The target is the THUMP domain of a probable tRNA sulfurtransferase from Bacillus velezensis.

Target sequence: EEICSLLKNIFGIQSFSLAIKCESKLEDIKKTALAAIEGEYKPGNTFKVETKRAYKQFELDTNAMNAEIGGHILKNTDGLTVDVKHPDIPLRIEIREEATFLTIRN

Starting nanobody, numbered sequentially rather than by an antibody scheme: EVQLVESGGGVVQPGGSLRLSCAASGFTFSRNGMYWYRQAAGIERELIASIDRRGNTRYVDSVKGRFTISRDNSENTMYLQMNSLRAEDTGLYYCAKIPPYGAADGSYNYDDLFVWGQGTLVTVSS

Predicted complex (target, then binder):
């Protein structure tokens, strides 16, 4: 949805991805992350949650965010497991003050 | 053996205050972020506050300005000062240790990363 993903491939970025935008609130991020992965995963897939907080005043730290999002996904899906080295689905979350952006592709 | 023991819960009227403690043993407390969760009847545990190893704190919106998390590394103890308590704060309060993301290799269930205390009950009766 974001033209930003296309522009990231112009200079210094080796991959492109579509970003999904949501409000920078824990519950919105949880809902958006689950919805995104539900649309893409297959049973047996692995995933990894990788949170970056550009918004330093965000209510949860990075470790708590990764645990909350990953736990939410695992509790609400079947057949997904975590693989932090070689995930099939690298779920990346960038939290900014104005909005949060999620990607699920390399 | 890692152990977390919560204390300080009780019955209090709306507007009151309580101070919860989490005594930790079996790991290097000063190198770990620590977390407070609460669980009301019939719902999942929710994260309400965190404090990292450097002392930086974070709070969910529902407790900001009312709750203060702190730690005393010399006593291996984390605290939660709860002020202006409301009926919706009623629940079982747990402290938790979650290792930094990426500490384990390979596949794991995110819930298996949590080390929990037994919980301490807070009841705010109107």
């Amino acid at each position: 949805e974001e033209i930003c993903s296309l522009l990231k491939n112009i200079f210094g970025i080796q991959s492109f991805s579509l970003a999904i935008k949501c409000e920078s609130k824990l519950e919105d991020i949880k809902k958006t992350a689950l919805a995104a992965i539900e649309g893409e995963y297959k049973p047996g897939n692995t995933f990894k949650v990788e949170t970056k907080r550009a918004y330093k005043q965000f209510e949860l730290d990075t470790n708590a965010m990764n645990a909350e999002i990953g736990g939410h996904i695992l509790k609400n899906t079947d057949g997904l497991t975590v693989d932090v080295k070689h995930p099939d689905i690298p779920l990346r979350i960038e939290i900014r003050e104005e909005a949060t952006f999620l990607t699920i592709r390399n | 053996e890692v152990q977390l023991v919560e204390s300080g819960g009780g019955v209090v009227q709306p507007g009151g205050s309580l101070r919860l403690s989490c005594a930790a043993s079996g790991f290097t407390f000063s190198r770990n972020g620590m977390y407070w969760y609460r669980q009301a009847a019939g719902i999942e545990r929710e994260l309400i506050a965190s404090i990292d190893r450097r002392g930086n704190t974070r709070y969910v919106d529902s407790v900001k300005g009312r709750f203060t998390i702190s730690r005393d590394n010399s006593e291996n103890t984390m605290y939660l000062q709860m002020n202006s308590l409301r009926a919706e704060d009623t629940g079982l309060y747990y402290c938790a240790k979650i290792p930094p993301y990426g500490a384990a290799d390979g596949s794991y269930n995110y819930d298996d990363l949590f080390v929990w205390g037994q919980g301490t009950l807070v009841t705010v009766s109107s």

All structures and effects on binding described here are computed predictions, not laboratory measurements.

## Trial 1: Tyr101→Asp

In the binder's CDR3, Tyr101 rests against target Lys48, Val49, Asn66 and Val84. It hydrogen-bonds to Val49's backbone and, through its own backbone, to target Asn63. Can aspartate take its place?

Predicted affinity decreases, and the variant cannot be placed reliably on the target. A short, charged side chain probably cannot cover the surface that the ring spans.

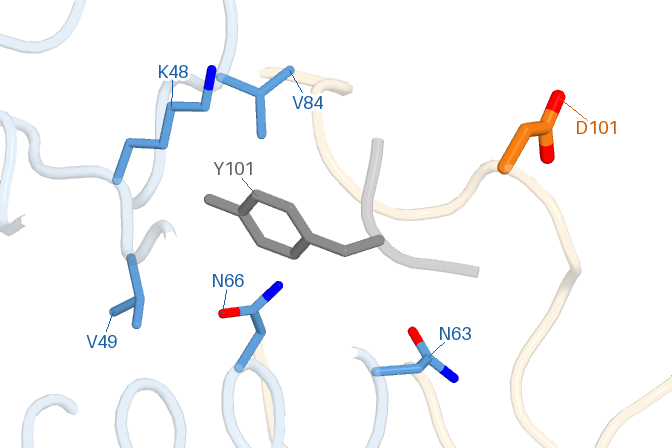
Tyr101→Asp overlaid on the earlier pose, with the old side chain gray, the new one orange, and target Lys48, Val49, Asn63, Asn66 and Val84 blue. Here and below, any dashes link polar atoms that lie close in one sampled model; a bond that most other predictions lack is treated as absent in the text.

## Trial 2: Pro99→Ser

The backbone of binder Pro99, also in CDR3, hydrogen-bonds to target Asn63. What does serine do here?

It comes out behind in the prediction, with an uncertain binding position. Serine could make the same backbone bond, so the likelier loss is proline's rigidity.

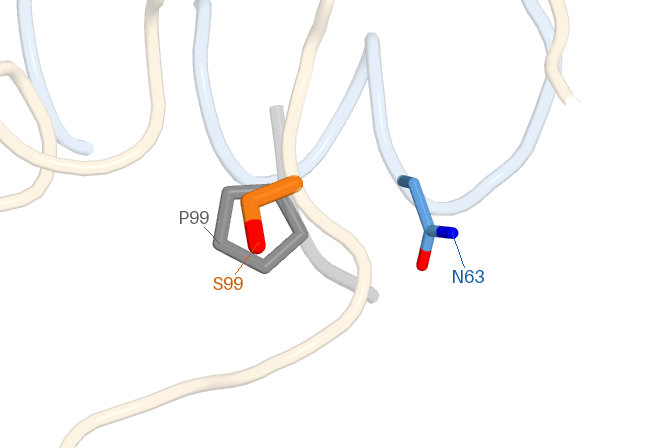
Pro99→Ser beside target Asn63.

## Trial 3: Tyr101→Arg

Does arginine, long and positive, suit the site of binder Tyr101 against target Lys48, Val49, Asn66 and Val84?

The modelled interface deteriorates, and no dependable arrangement emerges. Arginine may fit the valines poorly while bringing like charge toward Lys48.

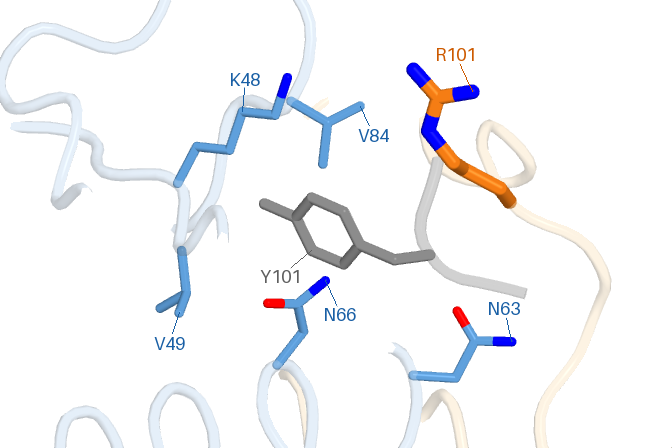
Tyr101→Arg with target Lys48, Val49, Asn63, Asn66 and Val84.

## Trial 4: Ser107→Phe

Ser107 in CDR3 hydrogen-bonds to the backbone of target Val82, in a strand. What follows from making it phenylalanine?

Predicted affinity decreases, and the new contacts are unclear. Phenylalanine has no hydroxyl and may be too bulky so near the target's backbone.

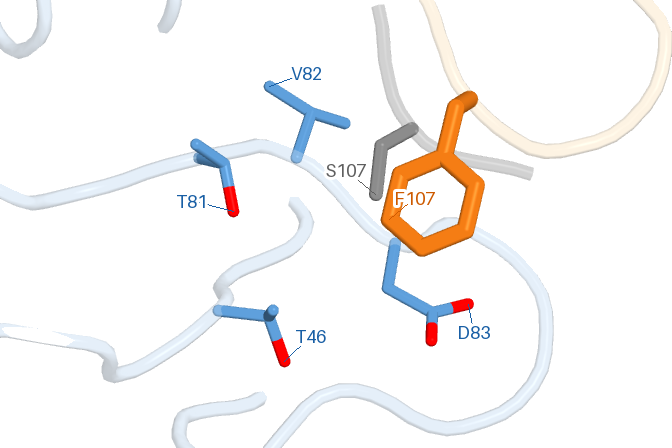
Ser107→Phe near target Thr46, Thr81, Val82 and Asp83.

## Trial 5: Tyr110→Ile

Tyr110 in CDR3 lies across Ala67, Gly70 and Leu74 of a target helix and reaches target Val82. How does isoleucine fare on this nonpolar patch?

In the prediction it comes out behind, without a trustworthy placement. Hydrophobicity alone seems insufficient, perhaps because a branched chain lacks the ring's reach and flat face.

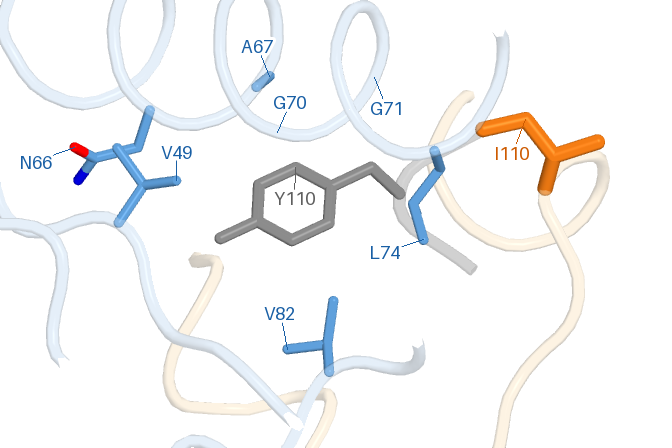
Tyr110→Ile overlaid on the earlier pose, near target Ala67, Gly70, Leu74 and Val82.

## Trial 6: Pro99→Asn

Binder Pro99 meets target Asn63 through its backbone. Is asparagine, with its hydrogen-bonding amide, a useful replacement?

The modelled interface deteriorates, leaving the docking in doubt. As with serine, a looser CDR3 is a plausible cause.

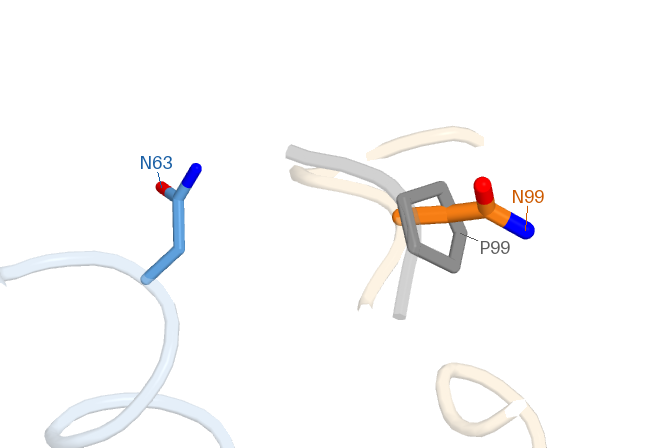
Pro99→Asn next to target Asn63.

## Trial 7: Tyr110→Asn

What if binder Tyr110, which covers target Ala67, Gly70, Leu74 and Val82, becomes asparagine?

Predicted affinity decreases, and the complex is too uncertain to read contacts from. Both a nonpolar and a polar substitute fall short, suggesting that the ring's size and shape matter.

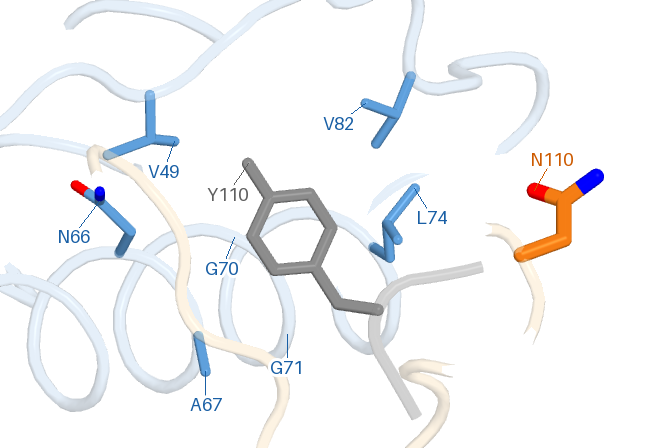
Tyr110→Asn overlaid on the earlier pose, near target Ala67, Gly70, Leu74 and Val82.

## Trial 8: Phe114→Tyr

The starting sequence is still the best design so far, and its CDR3 residue Phe114 leans on target Ala67. Does tyrosine's extra hydroxyl matter?

The modelled interface improves, and the edit is carried forward. Tyr114 keeps the packing and adds hydrogen bonds to target Glu68 and the backbone of Ala67. These apparently outweigh two losses elsewhere: binder Pro99's bond to target Asn63 and binder Tyr108's contact with target Val82.

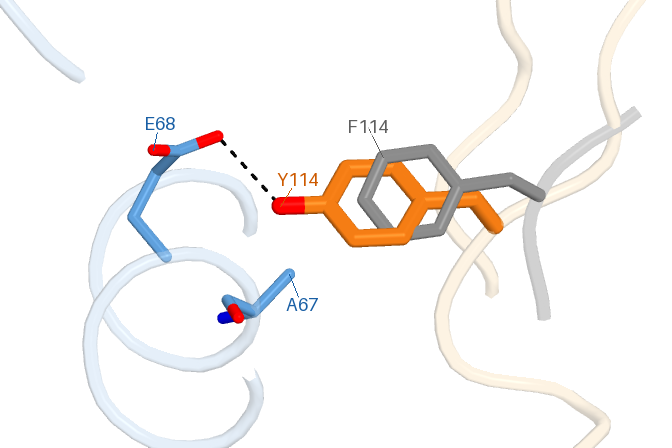
Phe114→Tyr with target Ala67 and Glu68.

## Trial 9: Asn56→Arg

Asn56 in CDR2 makes no consistent contact with the target. Does a longer arginine change anything?

Predicted affinity is essentially unchanged, and the edit is not kept. Arginine finds no lasting partner either, probably because this position lies outside the interface.

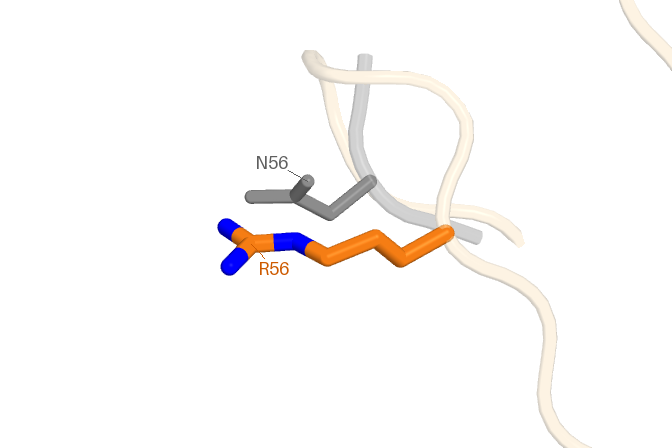
Asn56→Arg, with no target residue near enough to draw.

## Trial 10: Pro100→Asn

Pro100 in CDR3 only grazes target Asn63. How does the design respond to asparagine here?

It comes out behind in the prediction, with no clear binding geometry. Since the proline contributes little contact, its value probably lies in shaping the loop next to binder Tyr101.

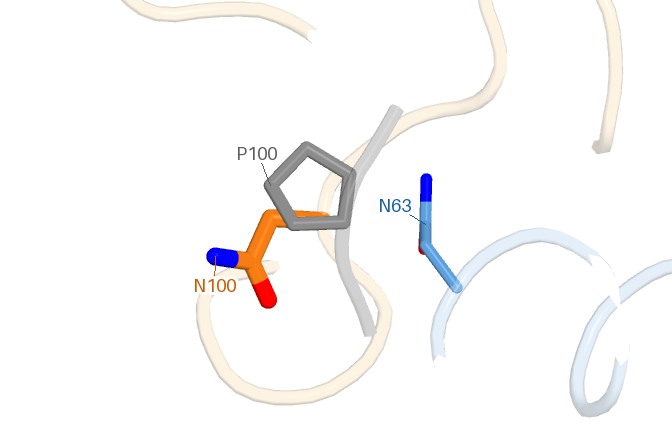
Pro100→Asn beside target Asn63.

## Trial 11: Arg58→Tyr

Arg58 in CDR2 hydrogen-bonds to the backbones of target Lys56 and Phe58 and lies against target Glu59 and Leu60, close to the like charge of target Arg53. What happens when it becomes tyrosine?

Predicted affinity decreases sharply, and the binder's position becomes uncertain. Tyrosine removes the repulsion, but presumably gives up the hydrogen bonds without enough packing in return.

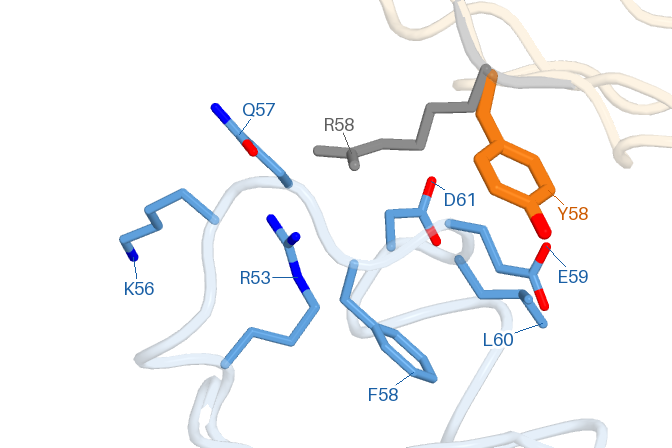
Arg58→Tyr overlaid on the earlier pose, near target Arg53, Lys56, Phe58, Glu59 and Leu60.

## Trial 12: Arg58→Trp

How does tryptophan compare with binder Arg58, given the arginine's bonds to the target backbone and its packing against target Glu59 and Leu60?

It comes out ahead in the prediction and joins Tyr114 in the best design so far. Trp58 loses the hydrogen bonds but keeps both packing partners and reaches target Leu26, while binder Leu47 gains contact with target Glu68. The double ring seems to cover enough nonpolar surface to repay the lost bonds, where tyrosine's single ring does not.

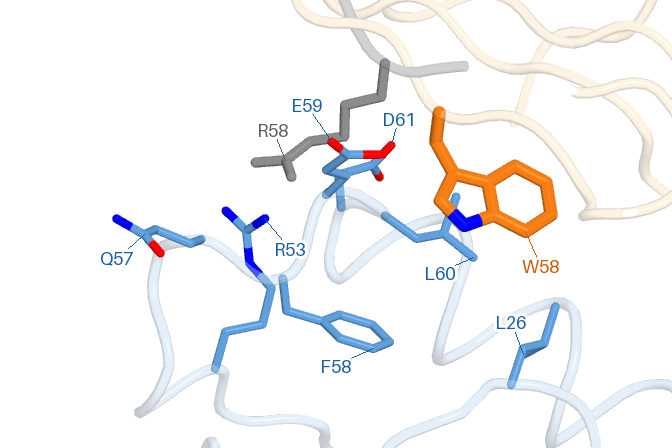
Arg58→Trp near target Leu26, Arg53, Glu59 and Leu60.

## Trial 13: Tyr101→Pro

Binder Tyr101 still touches target Lys48, Val49, Asn66 and Val84 and bonds to Val49's backbone. What does a third consecutive proline do in its place?

The modelled interface deteriorates greatly, and no credible placement is found. Proline removes the aromatic ring and hydroxyl, and may also distort the loop.

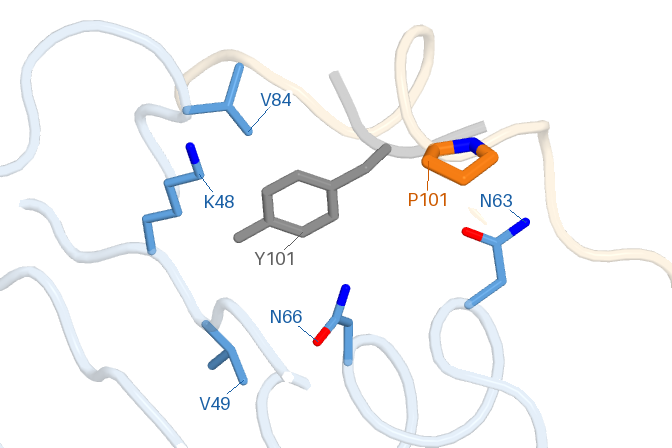
Tyr101→Pro overlaid on the earlier pose, with target Lys48, Val49, Asn63, Asn66 and Val84.

## Trial 14: Tyr108→Lys

Tyr108 in CDR3 now sits against target Thr81. What comes of exchanging it for lysine?

Predicted affinity increases, and the edit is kept. Lys108 touches the same threonine, and binder Glu44, in the framework, gains contact with target Lys75. The local contacts do not explain the gain, though shedding the bulky ring may let the binder settle differently.

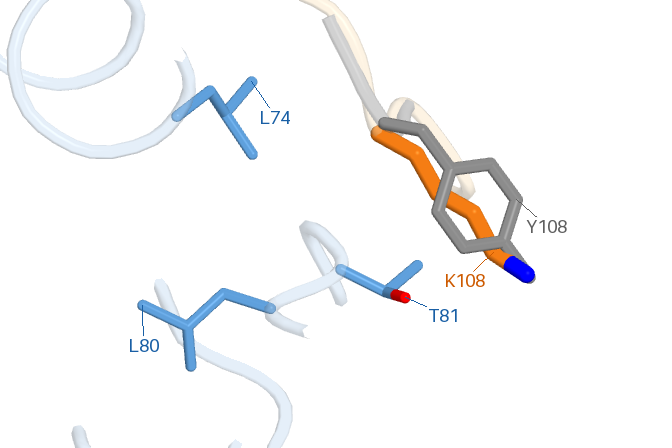
Tyr108→Lys with target Leu74, Leu80 and Thr81.

## Trial 15: Tyr35→His

Tyr35 in CDR1 hydrogen-bonds to target Asp61 and rests on target Ala64. Can histidine, another polar ring, do the same work?

This variant comes out far behind in the prediction. His35 touches target Asp61 but loses both the hydrogen bond and the Ala64 contact, probably because it is shorter.

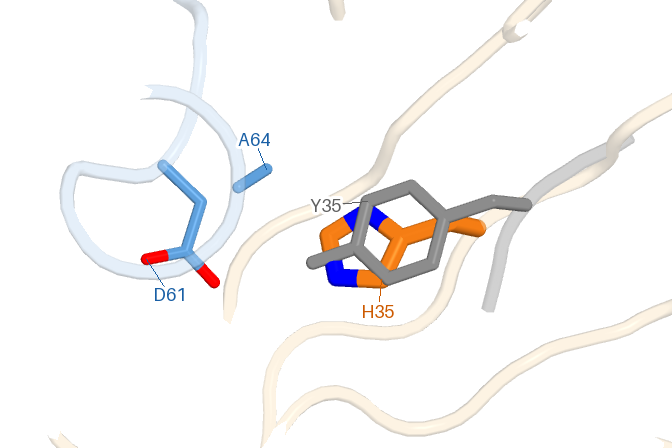
Tyr35→His with target Asp61 and Ala64.

## Trial 16: Ala104→Asp

Ala104 in CDR3 just brushes target Val82. What is the effect of aspartate here?

Predicted affinity decreases steeply. Asp104 has no stable target contact, and binder Asp61 loses its salt bridge to target Lys25. Binder Asp105 escapes the like charge of target Asp83 but loses its bond to the backbone of target Val84. A second acid beside Asp105 may displace the loop and shift the whole binder.

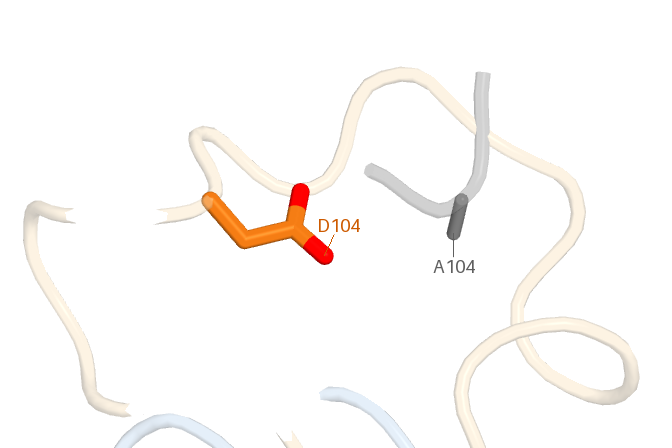
Ala104→Asp, with the earlier binder overlaid on the new pose and no target residue near enough to draw.

## Trial 17: Lys108→Ser

Binder Lys108 lies against target Thr81. How does a small, neutral serine compare?

The two come out about level in the prediction, and lysine stays. Ser108 hydrogen-bonds to Thr81, and its similar showing suggests that lysine's advantage over tyrosine owes more to losing the ring than to gaining a charge.

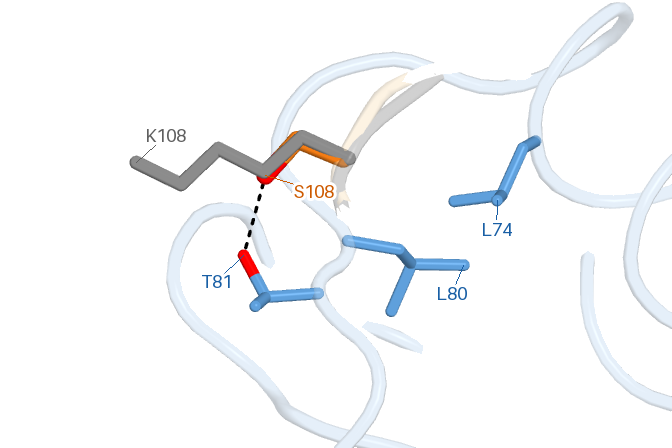
Lys108→Ser with target Leu74, Leu80 and Thr81.

## What the target wants from a binder

The best design overall carries Arg58→Trp/Tyr108→Lys/Phe114→Tyr. It comes out far ahead of the start in the prediction, with moderate confidence in its modelled interface.

Final sequence: EVQLVESGGGVVQPGGSLRLSCAASGFTFSRNGMYWYRQAAGIERELIASIDRRGNTWYVDSVKGRFTISRDNSENTMYLQMNSLRAEDTGLYYCAKIPPYGAADGSKNYDDLYVWGQGTLVTVSS

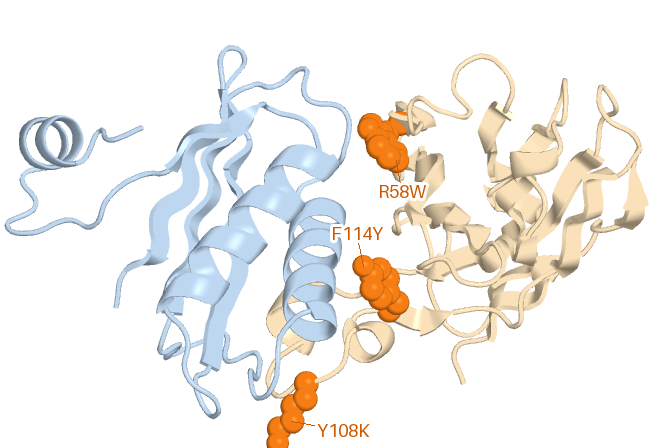
The final complex, with the target pale blue, the binder pale orange and the side chains of Arg58→Trp/Tyr108→Lys/Phe114→Tyr as orange spheres.

The predictions favor aromatic side chains at the binder's main contacts. Tyrosines at 35, 101 and 114 combine packing with hydrogen bonds, including to target Asp61, Val49 and Glu68 respectively. Tyrosine is also preferred at 110, which ends up against target Gly71 and Lys75, and tryptophan suits 58, where it reaches target Leu26 and Leu60.

Around these anchors, the predictions favor prolines at 99 and 100, probably for loop shape, and the small Ala104 and Ser107. Position 108 accepts lysine or serine about equally. They argue against shrinking the anchoring rings, or placing tyrosine at 58, a bulky ring at 107 or an acid at 104.